# Tuning a nanobody against an Omnitrophota acyltransferase domain

The target is a phospholipid/glycerol acyltransferase domain-containing protein from an unclassified Candidatus Omnitrophota bacterium. The sequence used may be just one domain of it.

Target: MLYEILKPVAVLLVKLLFRIEIKGKEKIPQKGGFILASNHLSYLDPIILGVASPQKLYFLAKKELFTNKLFASLVKRLGAIPLKREKTEVSTFKTAIKILREDKPLVIFPQGKRSYQINELKKGVGFLFKKTEVPIIVAKIRGSEKVLPPGKKFIRLGKIKIKFASLKGVKKEEEIETICSKLSHQLKSL

Starting nanobody: QVQLVESGGGLVQAGGSLRLSCAASGFTSFTPNTYWYRQAPGKEREWVAAINKYGGKGEYADSVKGRFTISRDNAKNTVYLQMNSLKPEDTAVYYCYVPKYEPYWGQGTQVTVSA

The two are predicted to dock like this:
């Protein structure tokens, strides 16, 4: 599979160009579905997360991300799934639930900006958590905005740091608003 | 409160067999997907086997495929790992893992395979 070939290459390039520092990698299970909730600072963030994760991560992405053929080819190979032309909120949630129920990890960017679908999912992480019962793992990325700032085309050298942590203290009975508040708090504090 | 208790570990000679058990309590009537992991001294924890919450065919890491079999008994809320043709490289603490809302881990059971 092309992913198994490209992943080692991407790992080498990211380590050489960006001096990536990963903390909490052991929090990412090698098998089993989960929601990976991350801040989003750069178009590189899905690639950076994919390099840092021991298992293949899946991303729902807006059609617009696939207009640059070179970038689109890379992110598709790293697990980006284009949203269908029919971009209803129901269709997006159905696809997300399917991925998680297939025991695959799904990346969500809950802050919205640079999100591939988050505008419709303001409470979406909480809904997915309750519907699929998978754990939430939180990722904090730092430095990717210096390497490829929003609106820029050229990658700069720079250091990128990632920290992973399990979102703890959330249960089925909690309100979606509470789950999202705990997630937001942990994203800020990492 | 969710508890996972592993048992069945021990010392065995290479080529031997062991059967591990993971007894789960504190879950509702819905039995979760269950995974076996192992961790050798000085190494990272690695995935070994998985079984769906509904049962069925297990999934296995390449290093144990054909030698290990995962199964479940939902009446006893217990998941088993049958380990055959054991090698010294299988020496590790074996952990039961259940990801339901939170990542629940058992305390582990030691498996030691002598040459």
């Amino acid at each position: 599979m092309l992913y198994e070939i490209l992943k080692p290459v991407a790992v080498l390039l990211v380590k050489l160009l960006f001096r990536i520092e990963i903390k909490g990698k052991e929090k990412i299970p090698q098998k089993g579905g989960f929601i990976l909730a991350s801040n989003h600072l750069s178009y590189l963030d899905p690639i950076i997360l994919g390099v840092a994760s021991p298992q293949k991560l899946y991303f729902l992405a807006k059609k617009e991300l696939f207009t640059n053929k070179l970038f689109a080819s890379l992110v598709k190979r790293l697990g980006a799934i284009p949203l269908k032309r029919e971009k209803t909120e129901v269709s997006t949630f159905k696809t997300a639930i399917k991925i998680l129920r297939e025991d695959k990890p799904l990346v969500i960017f809950p802050q919205g900006k640079r999100s591939y679908q988050i505008n419709e999912l303001k409470k979406g992480v909480g809904f997915l958590f309750k519907k699929t019962e998978v754990p939430i793992i939180v990722a904090k990325i730092r430095g990717s905005e210096k390497v490829l700032p929003p609106g820029k085309k050229f990658i700069r050298l720079g250091k990128i740091k990632i920290k992973f942590a399990s979102l703890k203290g959330v249960k089925k009975e909690e309100e979606i608003e509470t789950i999202c508040s705990k997630l937001s708090h942990q994203l800020k504090s990492l | 409160q969710v508890q996972l208790v592993e048992s069945g570990g021990g010392l065995v000679q290479a080529g031997g067999s062991l059967r591990l058990s993971c007894a789960a309590s504190g879950f509702t009537s819905f039995t979760p997907n269950t995974y076996w992991y192992r961790q050798a001294p000085g190494k990272e924890r690695e995935w070994v086997a998985a079984i769906n919450k509904y049962g069925g065919k297990g999934e296995y890491a390449d290093s144990v495929k054909g030698r290990f079999t995962i199964s479940r008994d939902n009446a006893k809320n217990t998941v088993y790992l049958q380990m055959n043709s054991l090698k010294p490289e299988d020496t590790a603490v074996y952990y039961c893992y259940v990801p339901k809302y939170e990542p629940y881990w058992g305390q582990g059971t030691q498996v030691t395979v002598s040459a």

The site takes in the target's loop from Pro29 to Gly33, the patch from Arg101 to Asp103, and the stretch from Glu133 to Pro135, with Phe129 and Lys172 nearby. Numbering runs sequentially along each chain and follows no antibody scheme.

Every structure here is predicted, and every outcome is inferred from those predictions without any measurement. Each mutant is built on the best design so far, called the reference, and compared with it. Substitutions always refer to the binder.

## CDR3 and CDR1 at the target's loops

What does P99I do in CDR3?

Result: The mutant ranks far lower. In the starting design, the binder's Pro99 rests against target Pro135, but with isoleucine there is no reliable pose to inspect. A bulky, branched hydrocarbon may fit this spot poorly.

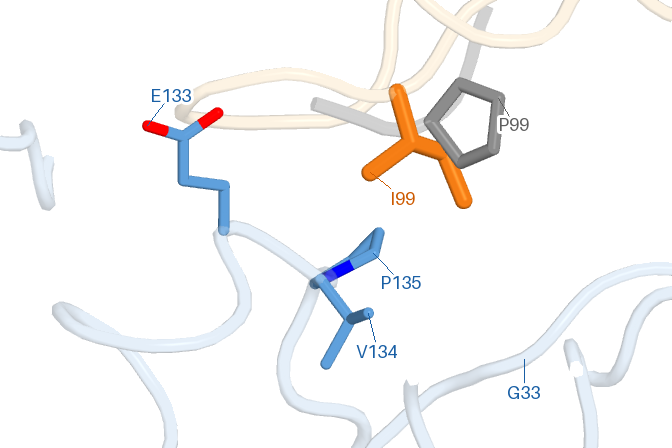
P99I overlaid on the reference pose near target Gly33 and Pro135, with the old side chain gray, the new one orange and target residues blue. Only one of the repeated predictions is pictured each time, with dashes for its possible hydrogen bonds; the text counts only contacts that most of the models share.

How does Y35H/Y101F, spanning CDR1 and CDR3, compare?

Result: It comes out ahead in the prediction and becomes the reference. The binder's smaller His35 keeps tyrosine's contact with target Lys31 and hydrogen bond to target Asp103, but leaves Gly32. Lacking a hydroxyl, binder Phe101 lies against the target's nonpolar Phe129, Pro135, Leu167 and Val170, and retains the backbone hydrogen bond to Glu133.

The pose also shifts. The framework loses its hydrogen bonds to target Gln30 and Lys31, while binder Asn33 and Asn52 gain contacts along target Leu100 to Asp103. Neither substitution can be credited alone.

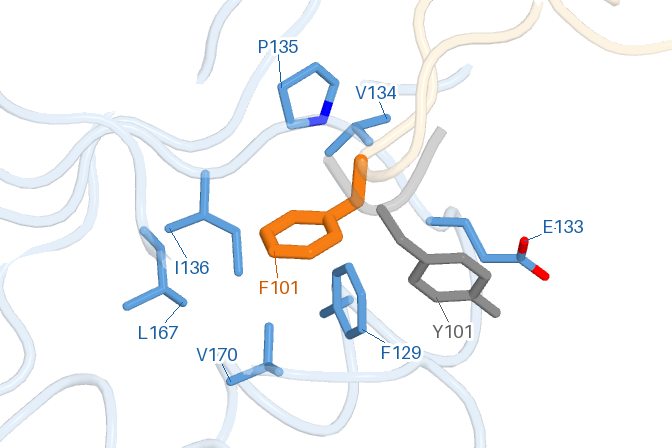
Y101F among target Phe129, Pro135, Leu167 and Val170.

## Around target Arg101 and Phe129

What follows from N33Q/Y54D in CDR1 and CDR2?

Result: Predicted affinity falls sharply, and the complex cannot be modelled with confidence. In the reference, binder Asn33 hydrogen-bonds to target Asp103 and the Leu100 backbone, while binder Tyr54 lies against target Arg101 and Glu102. Extra length at 33 or an acid near that glutamate could each be responsible.

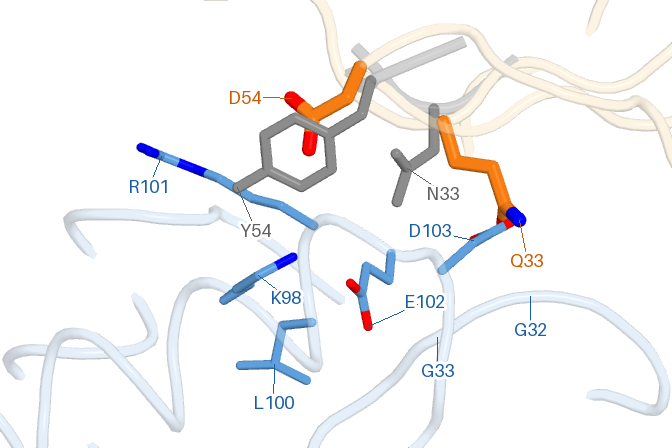
N33Q/Y54D overlaid on the reference pose beside target Leu100, Arg101, Glu102 and Asp103.

How does CDR3 take to K100Y/F101Y?

Result: This pair ranks lower. Binder Tyr100 still touches target Glu133 but loses lysine's hydrogen bond to the Thr132 backbone. The restored Tyr101 keeps target Phe129 and its backbone bond, trading Pro135, Leu167 and Val170 for Lys172. The framework regains its bonds to the target loop as CDR1 and CDR2 lose contacts, so the cost is hard to assign.

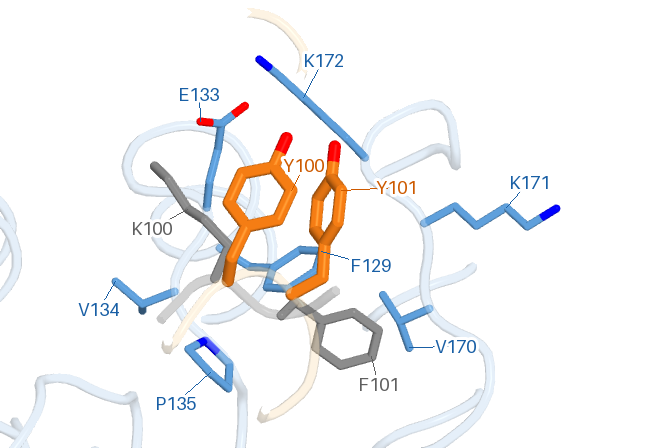
K100Y/F101Y near target Phe129, Glu133 and Lys172.

What about F30A/N52Y in CDR1 and CDR2?

Result: The mutant lands far behind in the prediction, without a dependable pose. Binder Phe30 only grazes target Arg101 in the reference, and binder Asn52 sits against target Glu102. Removing one ring might unsettle CDR1, or adding the other might crowd the interface.

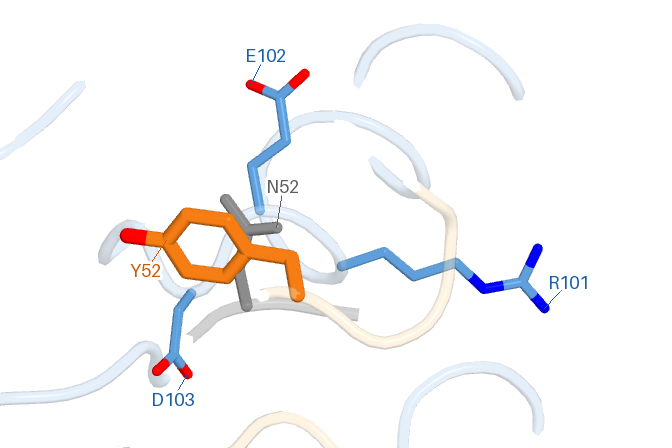
N52Y beside target Arg101, Glu102 and Asp103.

## Positions 101 to 103 of CDR3

What happens with P103Q?

Result: Predicted affinity rises, and this mutant takes over as the reference. The binder's proline has no stable contact, whereas glutamine's longer, polar side chain lies against target Pro135 and hydrogen-bonds to the Lys27 backbone.

The pose moves too. Binder Tyr37 and Arg45 form hydrogen bonds with the target's Gln30–Lys31 segment, CDR1 and CDR2 give up contacts around target Arg101, and binder Phe101 now meets target Phe129, Glu133 and Lys172. The gain belongs to this single substitution and plausibly comes from its new anchor.

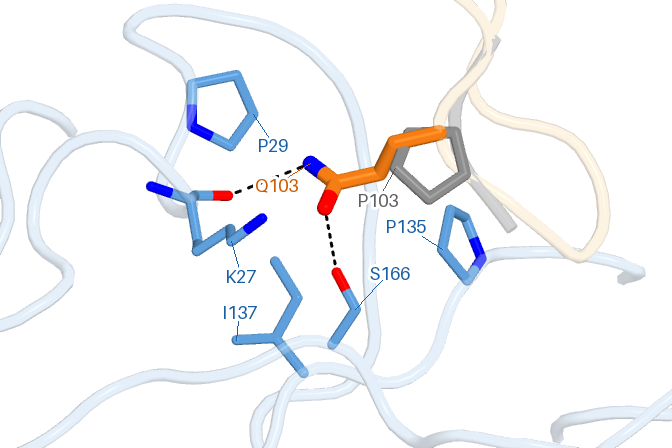
P103Q near target Lys27 and Pro135, with the earlier binder overlaid on the new pose.

Does E102G, next door, change the ranking?

Result: It ranks much lower. Binder Glu102 only brushes target Pro135 and Val170, and glycine makes no lasting contact. So small a loss hardly explains the drop. Glycine's flexibility may loosen CDR3.

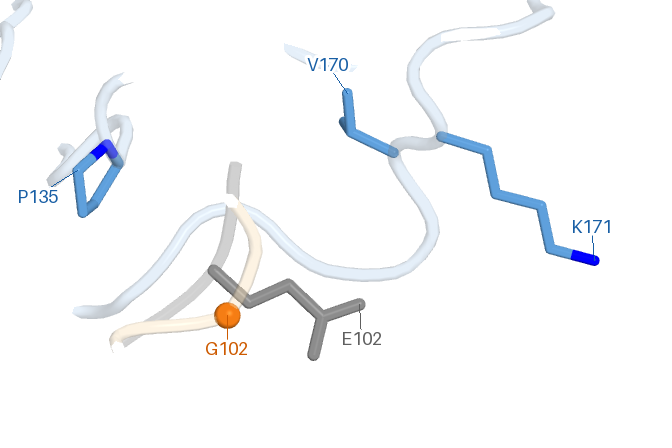
E102G near target Pro135 and Val170.

How does the charged pair F101R/Q103D fare?

Result: It falls well behind in the prediction, and its placement is uncertain. Arginine replaces the binder's ring with a positive charge near target Phe129 and Lys172. Aspartate is shorter than glutamine and has no side-chain donor to offer the target's Lys27 backbone. Either could be costly.

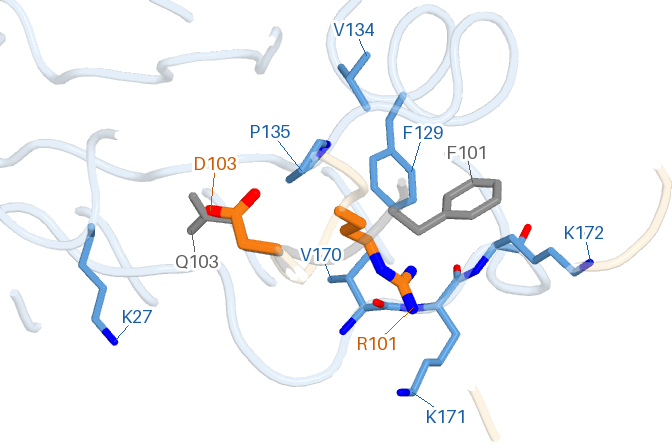
F101R/Q103D overlaid on the reference pose near target Lys27, Phe129 and Lys172.

## The aromatic side chains of CDR2 and CDR3

Where does Y54D/Y97F land?

Result: It ranks far lower, with no trustworthy pose. In the reference, binder Tyr54 just reaches target Arg101, and binder Tyr97 lies against target Pro29. Phenylalanine keeps the ring and drops only the hydroxyl, but its effect cannot be separated from that of the new acid.

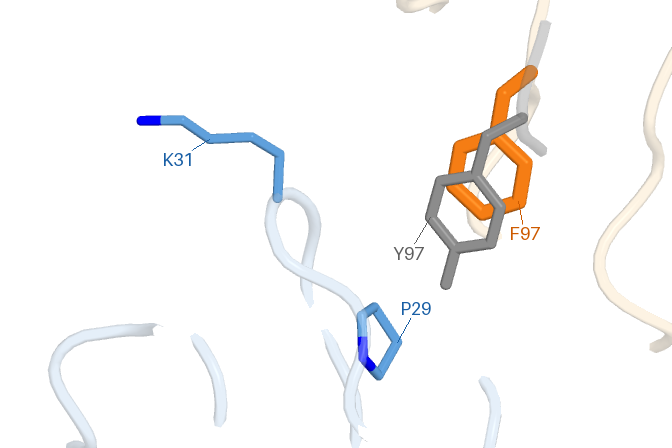
Y97F beside target Pro29 and Lys31.

What is the effect of F101S/Q103P?

Result: Predicted affinity falls. Binder Ser101 preserves the backbone bond to target Glu133 and still touches Phe129, but no longer packs against Glu133 or Lys172. Proline at 103 gives up target Lys27 and Pro135. The pose swings back toward target Arg101 and the framework's hydrogen bonds go, reversing the shift seen with P103Q.

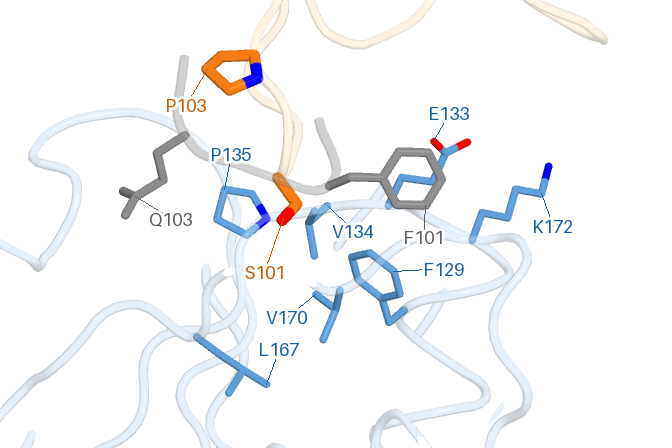
F101S/Q103P near target Phe129, Glu133, Pro135 and Lys172.

And N33S/F101K?

Result: The prediction puts it far behind. Binder Ser33 maintains asparagine's contacts with target Asp103. Binder Lys101 keeps the backbone bond and adds a salt bridge to target Glu133, but loses Phe129 and Lys172. This suggests that an ion pair is a poor exchange for aromatic packing, though the serine may contribute.

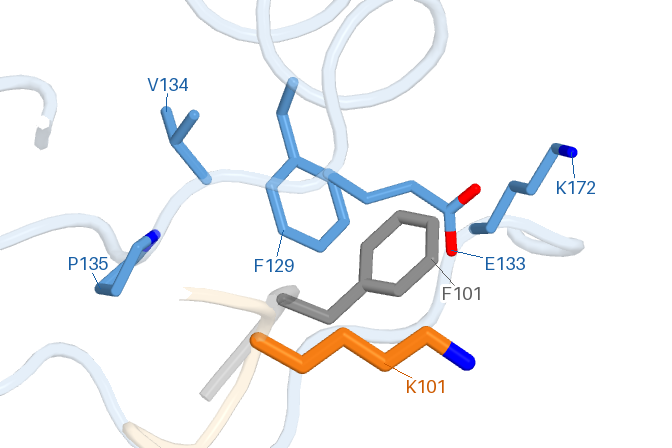
F101K among target Phe129, Glu133 and Lys172.

## Along target Pro29, Asp103 and Glu133

What comes of N33Q/P99D?

Result: The ranking drops steeply, and no convincing pose emerges. The mutant lengthens the binder side chain that meets target Asp103 and replaces the proline facing target Pro135 with an acid. Repulsion from Asp103 is plausible, but N33Q clouds the reading.

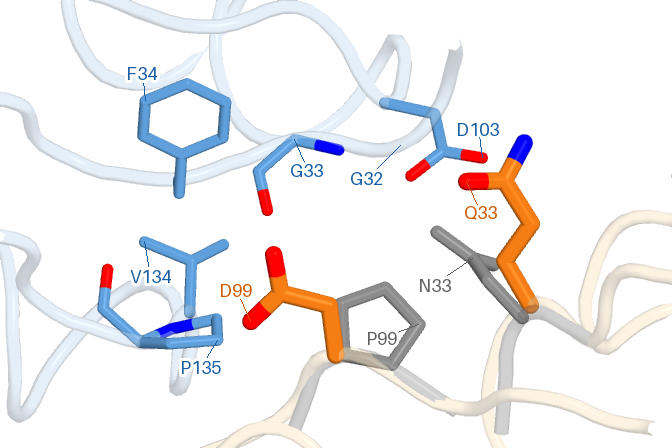
N33Q/P99D overlaid on the reference pose near target Gly33, Asp103 and Pro135.

How does Y97R play out in CDR3?

Result: It ranks lower. The binder's arginine still contacts target Pro29 and adds a hydrogen bond to the Lys31 backbone. However, framework Tyr37 loses its bonds to the backbone of target Gln30 and Lys31. The new interaction appears to displace more useful ones.

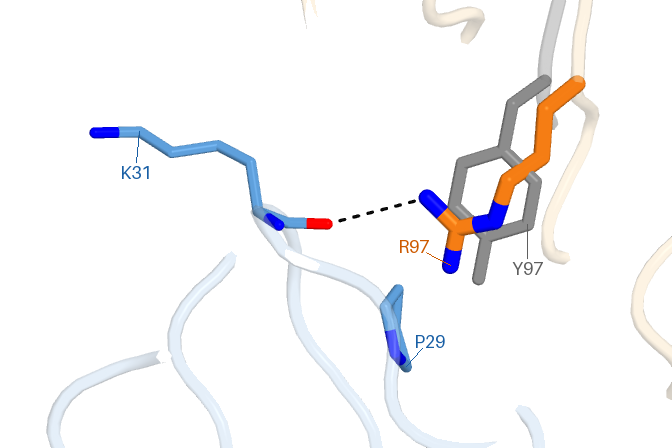
Y97R beside target Pro29 and Lys31.

What does K100R do?

Result: Predicted affinity drops a long way. Binder Lys100 packs against target Glu133 and forms a salt bridge with it, whereas the arginine mutant has no reliable pose. Since both are positive, the shape of the side chain probably matters as well as its charge.

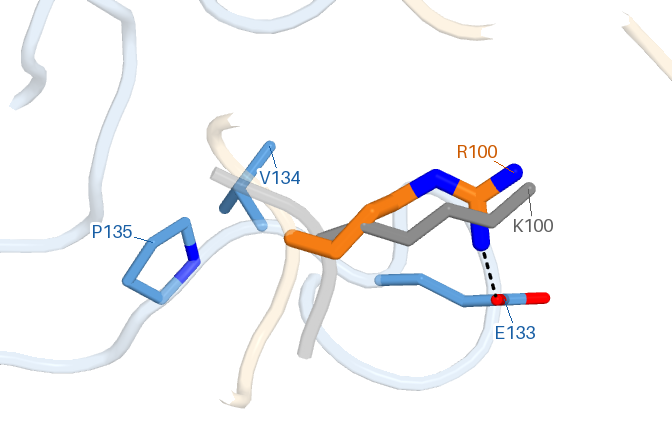
K100R near target Glu133, Val134 and Pro135.

How does N33Q/Y54F compare?

Result: It comes out far behind in the prediction. Binder Gln33 still lies against target Asp103 and hydrogen-bonds to it, and Phe54 loses only tyrosine's faint contact with target Arg101. These modest changes leave the size of the loss unexplained.

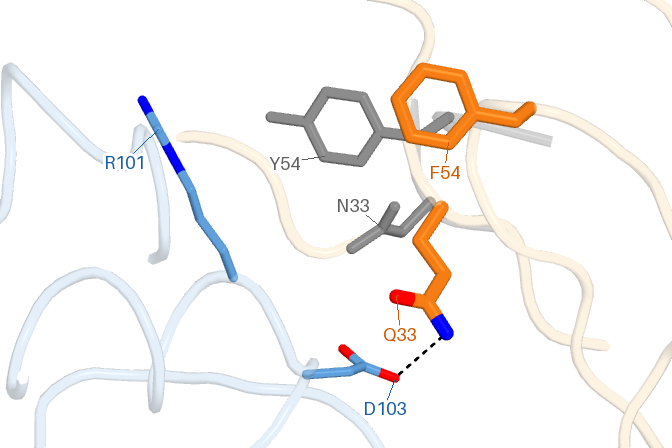
N33Q/Y54F near target Arg101 and Asp103.

What happens with H35K/Y97I?

Result: The mutant ranks much lower and cannot be placed confidently. It removes both the binder histidine that spans target Lys31 and Asp103 and the tyrosine on target Pro29. A lysine might be repelled by Lys31, and isoleucine offers Pro29 no flat face.

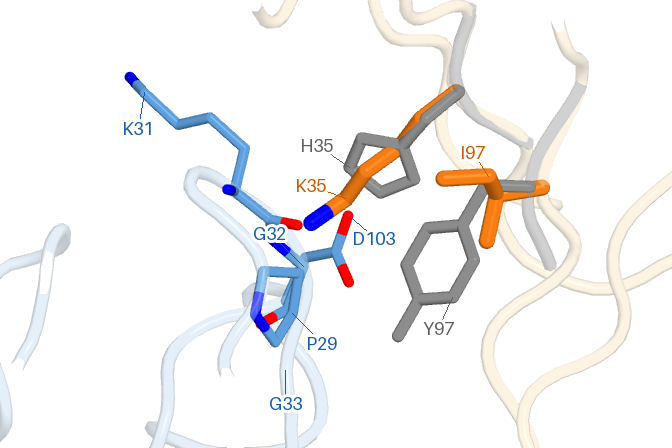
H35K/Y97I overlaid on the reference pose near target Pro29, Lys31 and Asp103.

## The CDRs around target Asp103

What does N52K/P99N bring to CDR2 and CDR3?

Result: It ranks higher and is carried forward as the reference. Binder Asn99 keeps proline's contact with target Pro135 and adds hydrogen bonds to target Asp103 and the Gly33 backbone. A small, neutral amide can donate such bonds, unlike the side chains of isoleucine or charged aspartate.

Binder Lys52 only skims target Arg101, Glu102 and Asp103, where asparagine skimmed Arg101 alone. The contacts point toward Asn99, but a positive charge near these acids may also help, and neither substitution is tested alone.

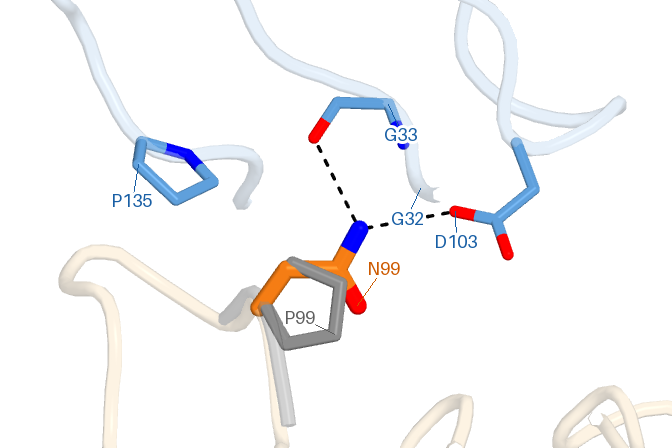
P99N among target Gly32, Gly33, Asp103 and Pro135.

Where does N33S/K100Y rank?

Result: It ranks far lower. Binder Ser33 touches target Asp103 just as asparagine does. Binder Tyr100 stays against target Glu133 but, being uncharged, cannot keep the salt bridge. That is the clearest loss, although the serine may share the blame.

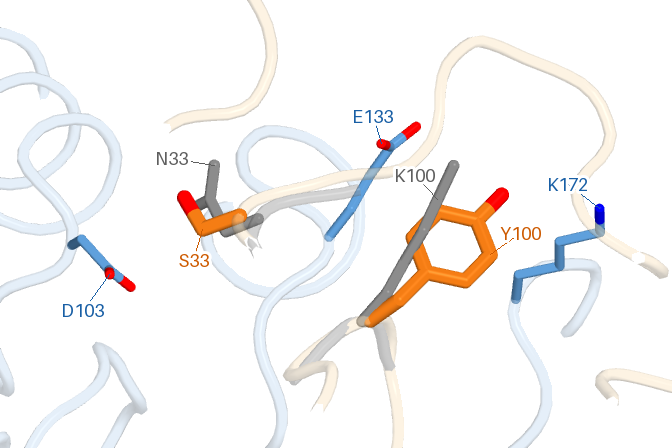
N33S/K100Y near target Asp103, Glu133 and Lys172.

## The resulting interface

The best design carries Y35H/N52K/P99N/Y101F/P103Q. It ranks far higher than the start, and its interface is predicted with confidence.

Final nanobody: QVQLVESGGGLVQAGGSLRLSCAASGFTSFTPNTHWYRQAPGKEREWVAAIKKYGGKGEYADSVKGRFTISRDNAKNTVYLQMNSLKPEDTAVYYCYVNKFEQYWGQGTQVTVSA

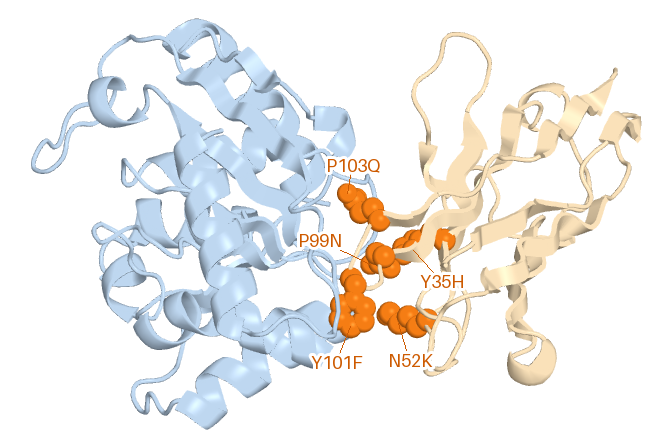
The final complex, with the target pale blue, the binder pale orange and side chains that differ from the start shown as orange spheres.

## What this target wants from a binder

The predictions favor a CDR3 that combines packing with neutral hydrogen-bonding groups. Glutamine at binder position 103 reaches the target's Lys27 backbone and is the one gain traced to a single substitution. Asparagine at 99, introduced together with Lys52, links target Gly33, Asp103 and Pro135. Position 100 does best as lysine, paired with target Glu133, and 101 as an aromatic ring against target Phe129, its backbone bonded to Glu133.

Along the target's Pro29–Lys31 loop, the favored arrangement has binder Tyr97 on Pro29, with framework Tyr37 and Trp47 hydrogen-bonding to Gln30 and Lys31 between them. Binder His35 spans target Lys31 and Asp103, and binder Asn33 also rests on that aspartate.

The single substitutions argue against isoleucine at 99, arginine at 97 or 100, and glycine at 102. The paired ones suggest, less firmly, avoiding acids at 99 and 103, small or positive side chains at 101, and replacements for Asn33 or Tyr54. Even lightly contacting residues can matter in these models, and an added hydrogen bond or salt bridge may be worth less than the contacts it displaces.